# Designing a nanobody against a terminase small subunit

Target, the terminase small subunit from Caudoviricetes: MSMTRRQKREAQQQRADMQAVLGTPEGRRVIAWVLDRCGLLAPNLRADPIHEGRRAVGLDIVSAMEAIDPLILPRILAEEITRKQRDASEQPEELSDED

Starting nanobody, numbered sequentially along the chain: QVQLQESGGGLVQAGGSLRLSCAASGTGFTILSRGWYRQAPGKERELVAGITSSGGTGYADSVKGRFTISRDNAKNTVYLQMNSLKPEDTAVYYCAVVVLFLGRPSYLELYWGQGTQVTVSS

Folding the sequences together gives this model.
Amino acid sequence: MSMTRRQKREAQQQRADMQAVLGTPEGRRVIAWVLDRCGLLAPNLRADPIHEGRRAVGLDIVSAMEAIDPLILPRILAEEITRKQRDASEQPEELSDED
Amino acid sequence: QVQLQESGGGLVQAGGSLRLSCAASGTGFTILSRGWYRQAPGKERELVAGITSSGGTGYADSVKGRFTISRDNAKNTVYLQMNSLKPEDTAVYYCAVVVLFLGRPSYLELYWGQGTQVTVSS
Repeated sequence: MSMTRRQKREAQQQRADMQAVLGTPEGRRVIAWVLDRCGLLAPNLRADPIHEGRRAVGLDIVSAMEAIDPLILPRILAEEITRKQRDASEQPEELSDED
Repeated sequence: QVQLQESGGGLVQAGGSLRLSCAASGTGFTILSRGWYRQAPGKERELVAGITSSGGTGYADSVKGRFTISRDNAKNTVYLQMNSLKPEDTAVYYCAVVVLFLGRPSYLELYWGQGTQVTVSS
């Protein structure tokens, strides 16, 4: 059975929304945060079914993003590395006690 | 552990061609994505081309129609064919791969090559 007109319209909207999210630095940072919450951005020792399920969801998101933009995964990861490096270099300028 | 070996850079006249190669080695991972970045002096590093595990390809607008990314999965190698080179293409080119480590737990990691210089003279 082919898709209905409504189903096709909804799929097109979902693709356009993801394209918009991936096209901005803010959207990519949110995606990176989600992937991190899914446990994909650093090694950890939690291998129980709950954490494995989170990683599986994260991998589904990666697949969906790559279907839209083949350049997206290295872009997001490189941006995260650069941001973490910048944050580490700025740490010595911390605020003292508040009023 | 992932190690990357880049090759194929050099000096070429405008209008010429070069082919970059990047071979990945190591165990315990699957490559999800491969790409090429470049960084010209005084500029930010920019993403040039990428290829996904399913074979989908993407390119920066500045290189579309001139550069072609490809892969040889048997050799774990990605290539960047650069044709119709311009002086503006002069940069250090970096291979980048995103891997999924297959241990417990699984996780993503981005690895960089050492960079290879491409110089296009006018």

All structures and binding effects here are computational predictions, not experimental measurements.

## S33D

With S33D in CDR1, the binder is predicted to bind more readily than the starting design. Serine only grazes the target, whereas aspartate packs against target L73 and P74. Binder W112 also gains target I81, while binder L32 loses L73. The added packing appears to outweigh the placement of a negative charge beside target E66. This design becomes the baseline for further mutation.

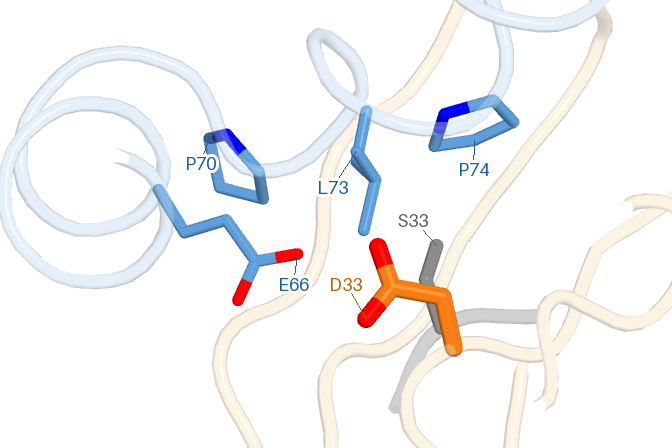
S33D near target E66, L73 and P74, with the old side chain gray, the new one orange and target residues blue. Throughout, dashed lines are the polar contacts of just the one model drawn; the text follows the consensus of the predictions, so the two can differ.

## V98A, L100N and L110F

Predicted affinity following V98A, L100N and L110F in CDR3 falls far below the baseline. The original side chains cover target L59, L73, P74, L77, A78 and I81, a nonpolar helical surface. The mutant yields no reliable complex, so lost packing, added polarity and crowding all remain possible causes.

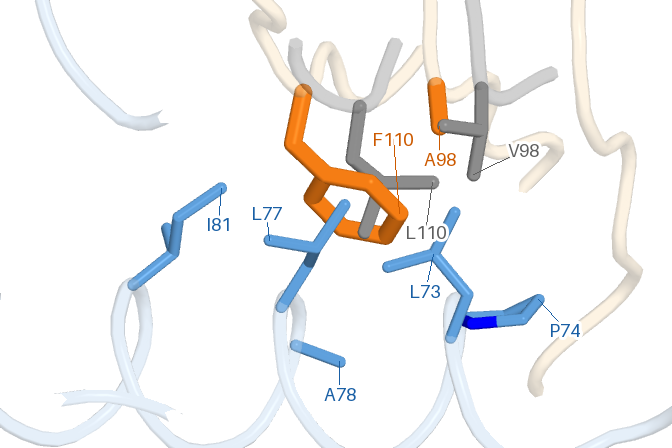
V98A and L110F beside target L73, P74, L77, A78 and I81.

## T30R and D33T

The CDR1 variant T30R/D33T has higher predicted affinity and becomes the baseline. T33 keeps the packing on target P74 and replaces the like-charge pairing with a hydrogen bond to E66. Binder L32 regains target L73, and W112 releases I81. Position 30 makes no consistent contact with either side chain, so threonine is the likelier contributor, although it is not tested alone.

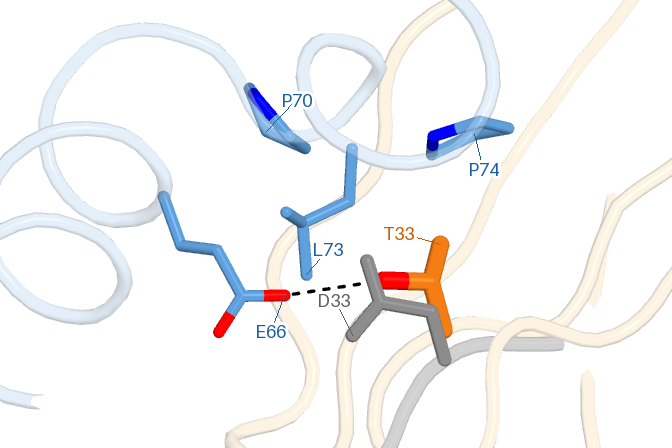
D33T among target E66, P70, L73 and P74.

## G58S and L108I

Carrying G58S in CDR2 and L108I in CDR3, the binder is expected to bind far less readily. S58 packs on target P70 and L71, which glycine only skims. I108 retains leucine's backbone hydrogen bond and packing with target L40 and adds L41. However, binder L32 loses target L73 and binder L47 loses P74, suggesting that the new shapes shift the whole fit.

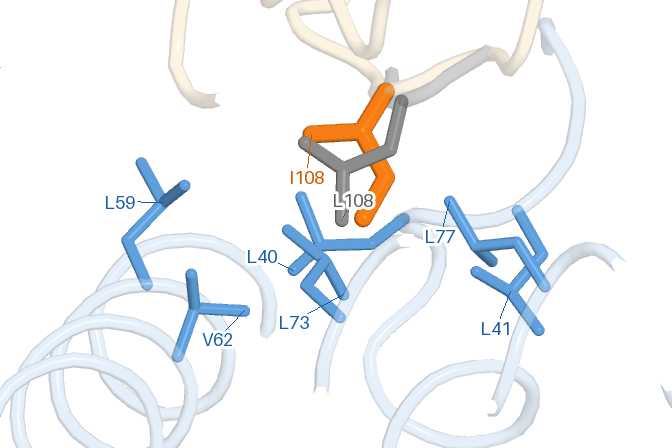
L108I with target L40, L41 and L73.

## L108Y

Modelled affinity after L108Y alone drops sharply relative to the baseline. Leucine rests against target L40, and tyrosine gives no dependable binding arrangement. A larger, rigid ring with a polar tip probably suits this nonpolar site poorly.

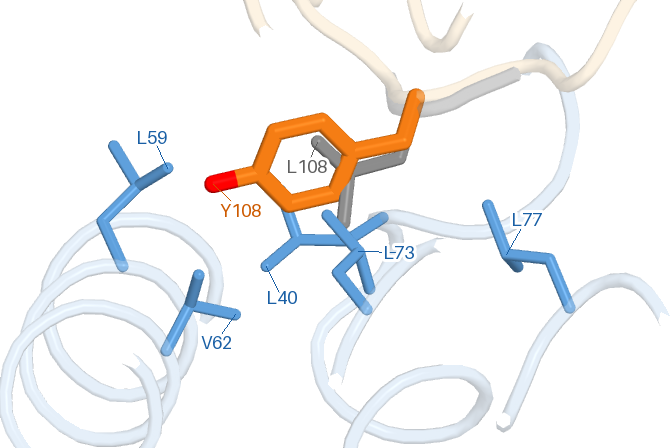
L108Y near target L40, L59, V62 and L73.

## G56S, P105A and Y107F

The variant G56S/P105A/Y107F has similar predicted affinity, so the baseline stays. In CDR2, S56 adds packing on target P70. In CDR3, A105 keeps target N44 but gives up proline's contacts with P43 and R55. F107 covers target L40, A42 and P43 just as tyrosine does, suggesting that the hydroxyl is dispensable.

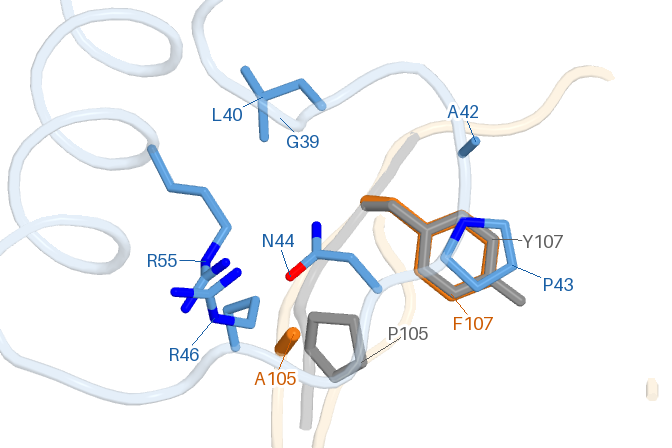
P105A and Y107F along target L40, A42, P43, N44 and R55.

## T33S, G56S and T57I

With T33S, G56S and T57I, the binder is predicted to bind less readily. S33 loses the hydrogen bond to target E66 and the packing on P74, and binder framework residues L47 and W112 also lose contacts. S56 again packs on target P70, while CDR2 position 57 stays peripheral. Serine has a hydroxyl too, so threonine's methyl group may help seat this side chain.

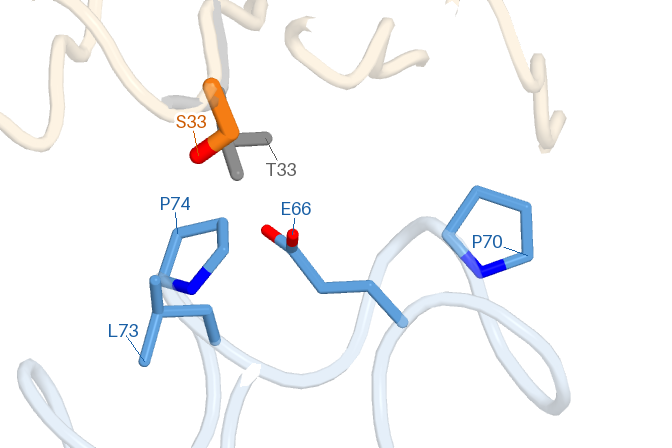
T33S beside target E66 and P74.

## L108Y and L110M

Computed affinity following L108Y and L110M decreases greatly. The original leucines meet target L40 and the L77, A78 and I81 patch, respectively, but the mutant has no trustworthy modelled complex. Since L108Y alone gives a similar result, little can be concluded about methionine.

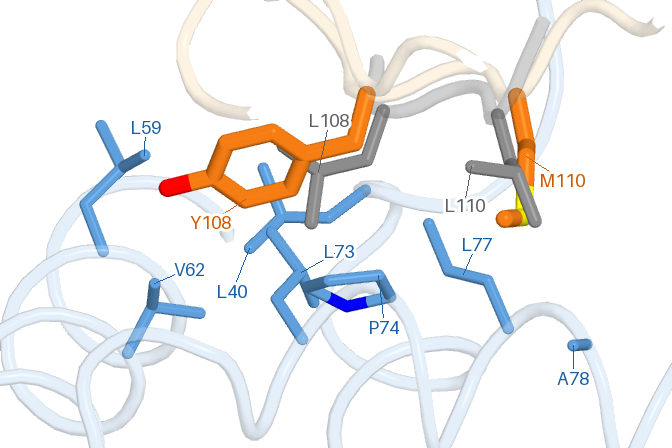
L108Y and L110M near target L40, L73, L77 and A78.

## T57S, F101Q and S106E

The variant T57S/F101Q/S106E shows higher predicted affinity and is carried forward as the baseline. The contacts do not explain the gain. Position 57 still only brushes target P70, CDR3 position 101 has no lasting contact, and its neighbor 106 remains at the rim. Attraction between E106 and target R55 is conceivable, but no salt bridge appears.

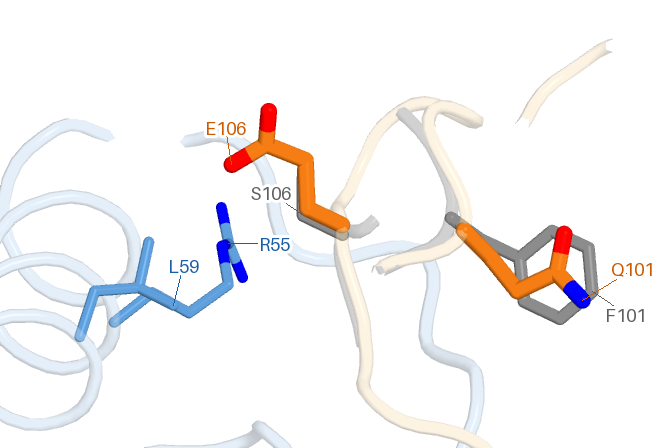
F101Q and S106E with target R55 and L59.

## Y107L

Given Y107L, the binder is expected to bind less readily. Leucine reaches the same target residues, L40, A42 and P43. Binder L108 gains target L41, while binder P105 loses R55. Because phenylalanine is tolerated in an earlier combination, a flat ring may fit this target loop better than a branched chain.

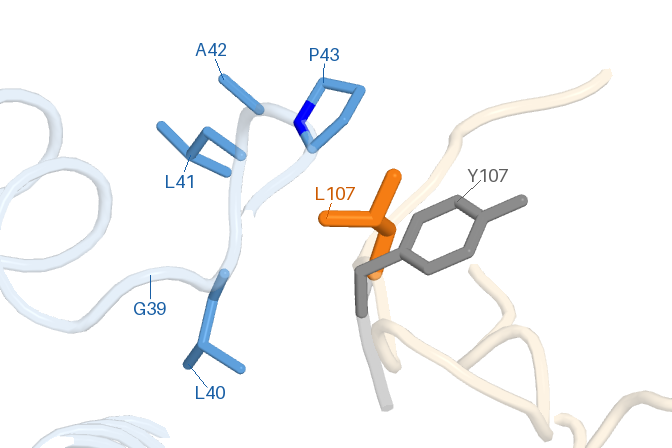
Y107L against target L40, A42 and P43.

## T33M, Y107R and E109D

Predicted affinity after T33M, Y107R and E109D is far below the baseline. M33 packs on target L71 and P74 but forfeits the E66 hydrogen bond. R107 makes only glancing contact with the loop that tyrosine covers, and CDR3 position 109 stays marginal. Binder Y37, L47 and W112 also lose packing, so the disturbance seems widespread.

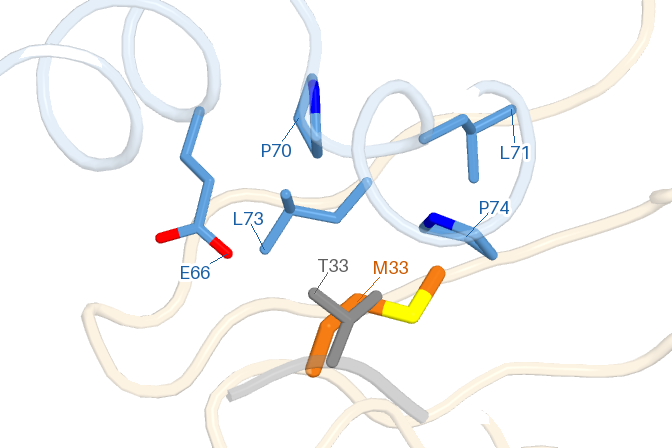
T33M among target E66, L71 and P74.

## L32F

The CDR1 variant L32F has lower predicted affinity than the baseline. Phenylalanine keeps target L73 and extends to L59 and V62, while binder P105 loses target L45. The ring may nudge CDR3 out of place, so extra contacts need not mean a better fit.

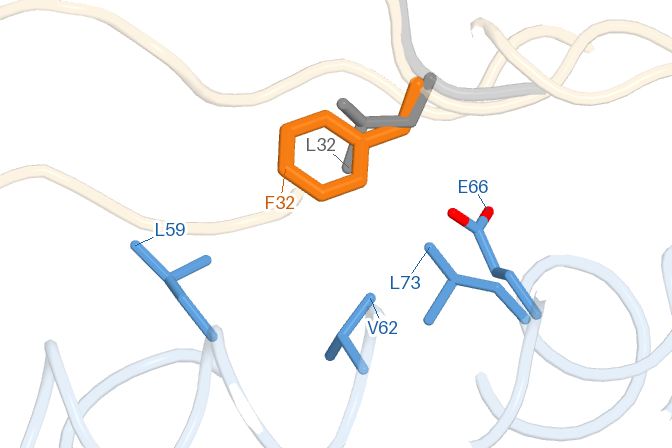
L32F facing target L59, V62 and L73.

## L32R, Y59L and L108V

With L32R, Y59L and L108V, the binder is modelled as binding less readily. R32 trades packing on target L73 for a salt bridge with E66, while binder T33 loses its bond to E66 and binder L100 loses target L59. V108 retains target L40 and adds L77, and CDR2 position 59 remains peripheral. The salt bridge may simply displace an existing interaction, though no mutation is isolated.

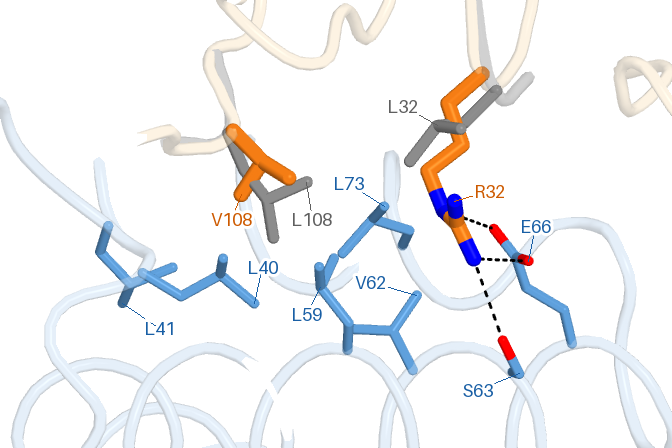
L32R and L108V with target L40, E66 and L73.

## G56R and R104N

Computed affinity following G56R and R104N is maintained, and the baseline is unchanged. Unlike glycine, R56 packs on target P70 and hydrogen-bonds to the backbone of E66 and A67. CDR3 position 104 touches the target only lightly either way. The cost of ordering and desolvating arginine may offset its new bonds.

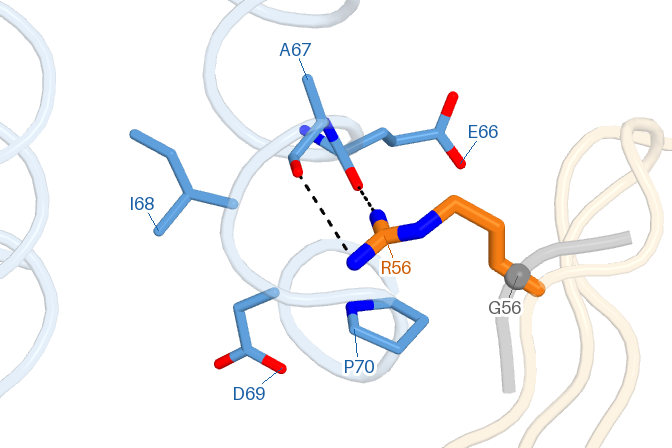
G56R beside target E66, A67 and P70.

## T33S and G58N

The variant T33S/G58N has much lower predicted affinity. S33 again lacks threonine's hold on target E66 and P74, while N58 presses against P70 and L71. Binder L32 loses target L73, and W112 loses A78. As with G58S, a side chain here may prevent close approach.

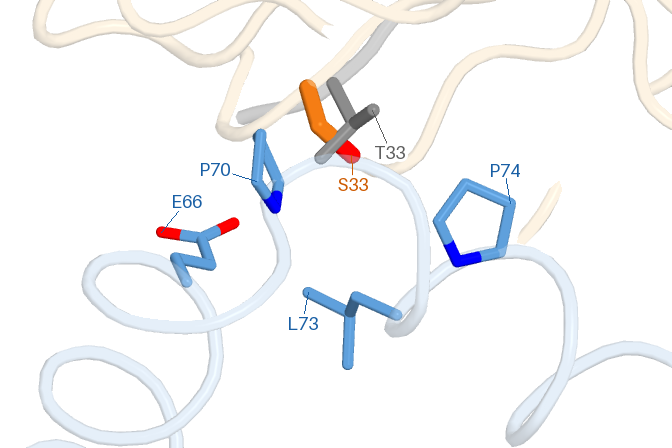
T33S near target E66, L73 and P74.

## T33W, G50I and P105W

Carrying T33W, G50I and P105W, the binder is predicted to bind far less readily. All three add bulk: at target E66 and P74, beside L71 in the case of CDR2 position 50, and at N44, L45 and R55. Crowding is plausible, but no credible complex emerges to locate it.

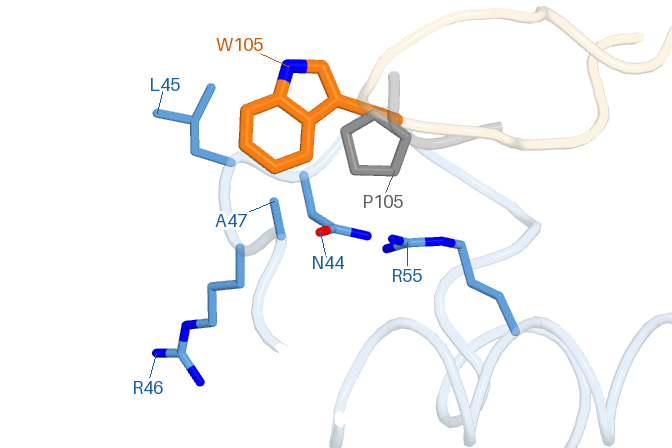
P105W by target N44, L45 and R55.

## S57T and P105A

Expected affinity after S57T and P105A holds about level, so the baseline stands. Position 57 still grazes target P70, and A105 keeps N44 while releasing L45 and R55. Proline's extra contacts appear inessential, and T57S looks an unlikely source of the earlier gain.

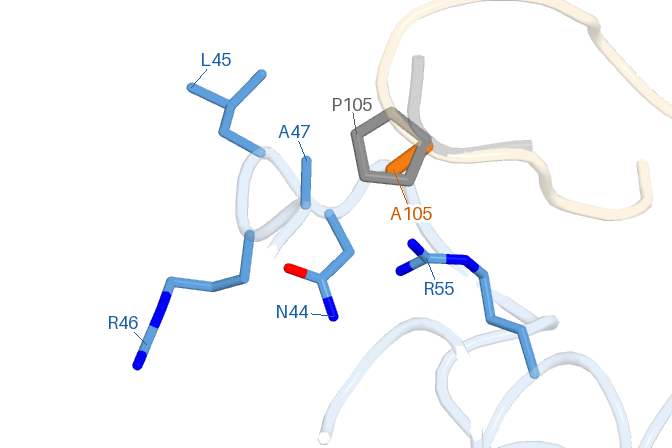
P105A alongside target N44, L45 and R55.

## G58D and L108F

The variant G58D/L108F has far lower predicted affinity. D58 puts a charge against nonpolar target L71. F108 preserves the L40 interactions and reaches target L59, V62 and L73. Meanwhile, binder L32, T33 and Y37 lose their respective contacts with L73, E66 and P74, suggesting that the larger side chains displace their neighbors.

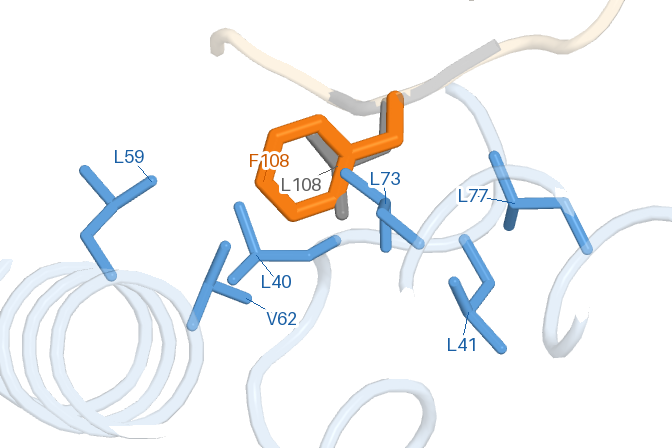
L108F among target L40, L59, V62 and L73.

## The final design

The best design combines T30R, S33T, T57S, F101Q and S106E. Its predicted binding is far better than that of the start, with moderate confidence in the modelled interface.

Final sequence: QVQLQESGGGLVQAGGSLRLSCAASGTGFRILTRGWYRQAPGKERELVAGITSSGGSGYADSVKGRFTISRDNAKNTVYLQMNSLKPEDTAVYYCAVVVLQLGRPEYLELYWGQGTQVTVSS

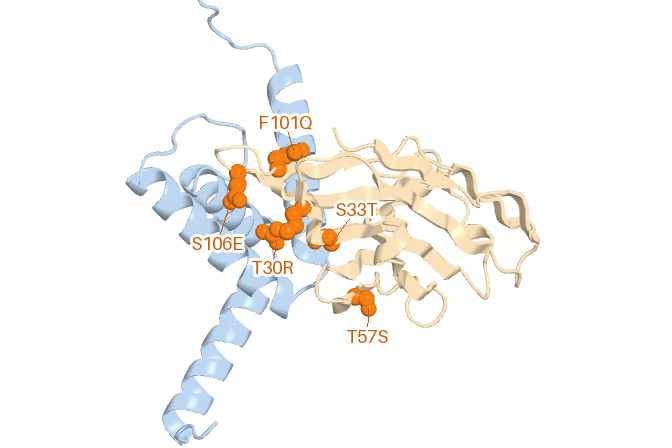
The final complex, with the target pale blue, the binder pale orange and side chains that differ from the start as orange spheres.

## What the target wants from a binder

The predictions favor closely fitted nonpolar packing. Binder L32, V98, L100 and L110 cover the target's helical surface at L59, L73, P74, L77, A78 and I81. Framework residues Y37, L47 and W112 extend that coverage, with Y37 also hydrogen-bonding to the P74 backbone. At the target's L40 to P43 loop, the models prefer an aromatic ring at binder position 107 and leucine at 108, whose backbone bonds to L40.

At binder position 33, threonine appears best, offering a hydroxyl to target E66 while packing on P74. Positions 56, 57, 104 and 105 seem more tolerant, and Q101 and E106 accompany a predicted gain that remains unexplained.

The predictions argue against aromatic rings at binder positions 32 and 108 and, less certainly because those mutations come in combinations, against bulk at 33 or any replacement of G58. New contacts are not favored when they come at the expense of existing ones.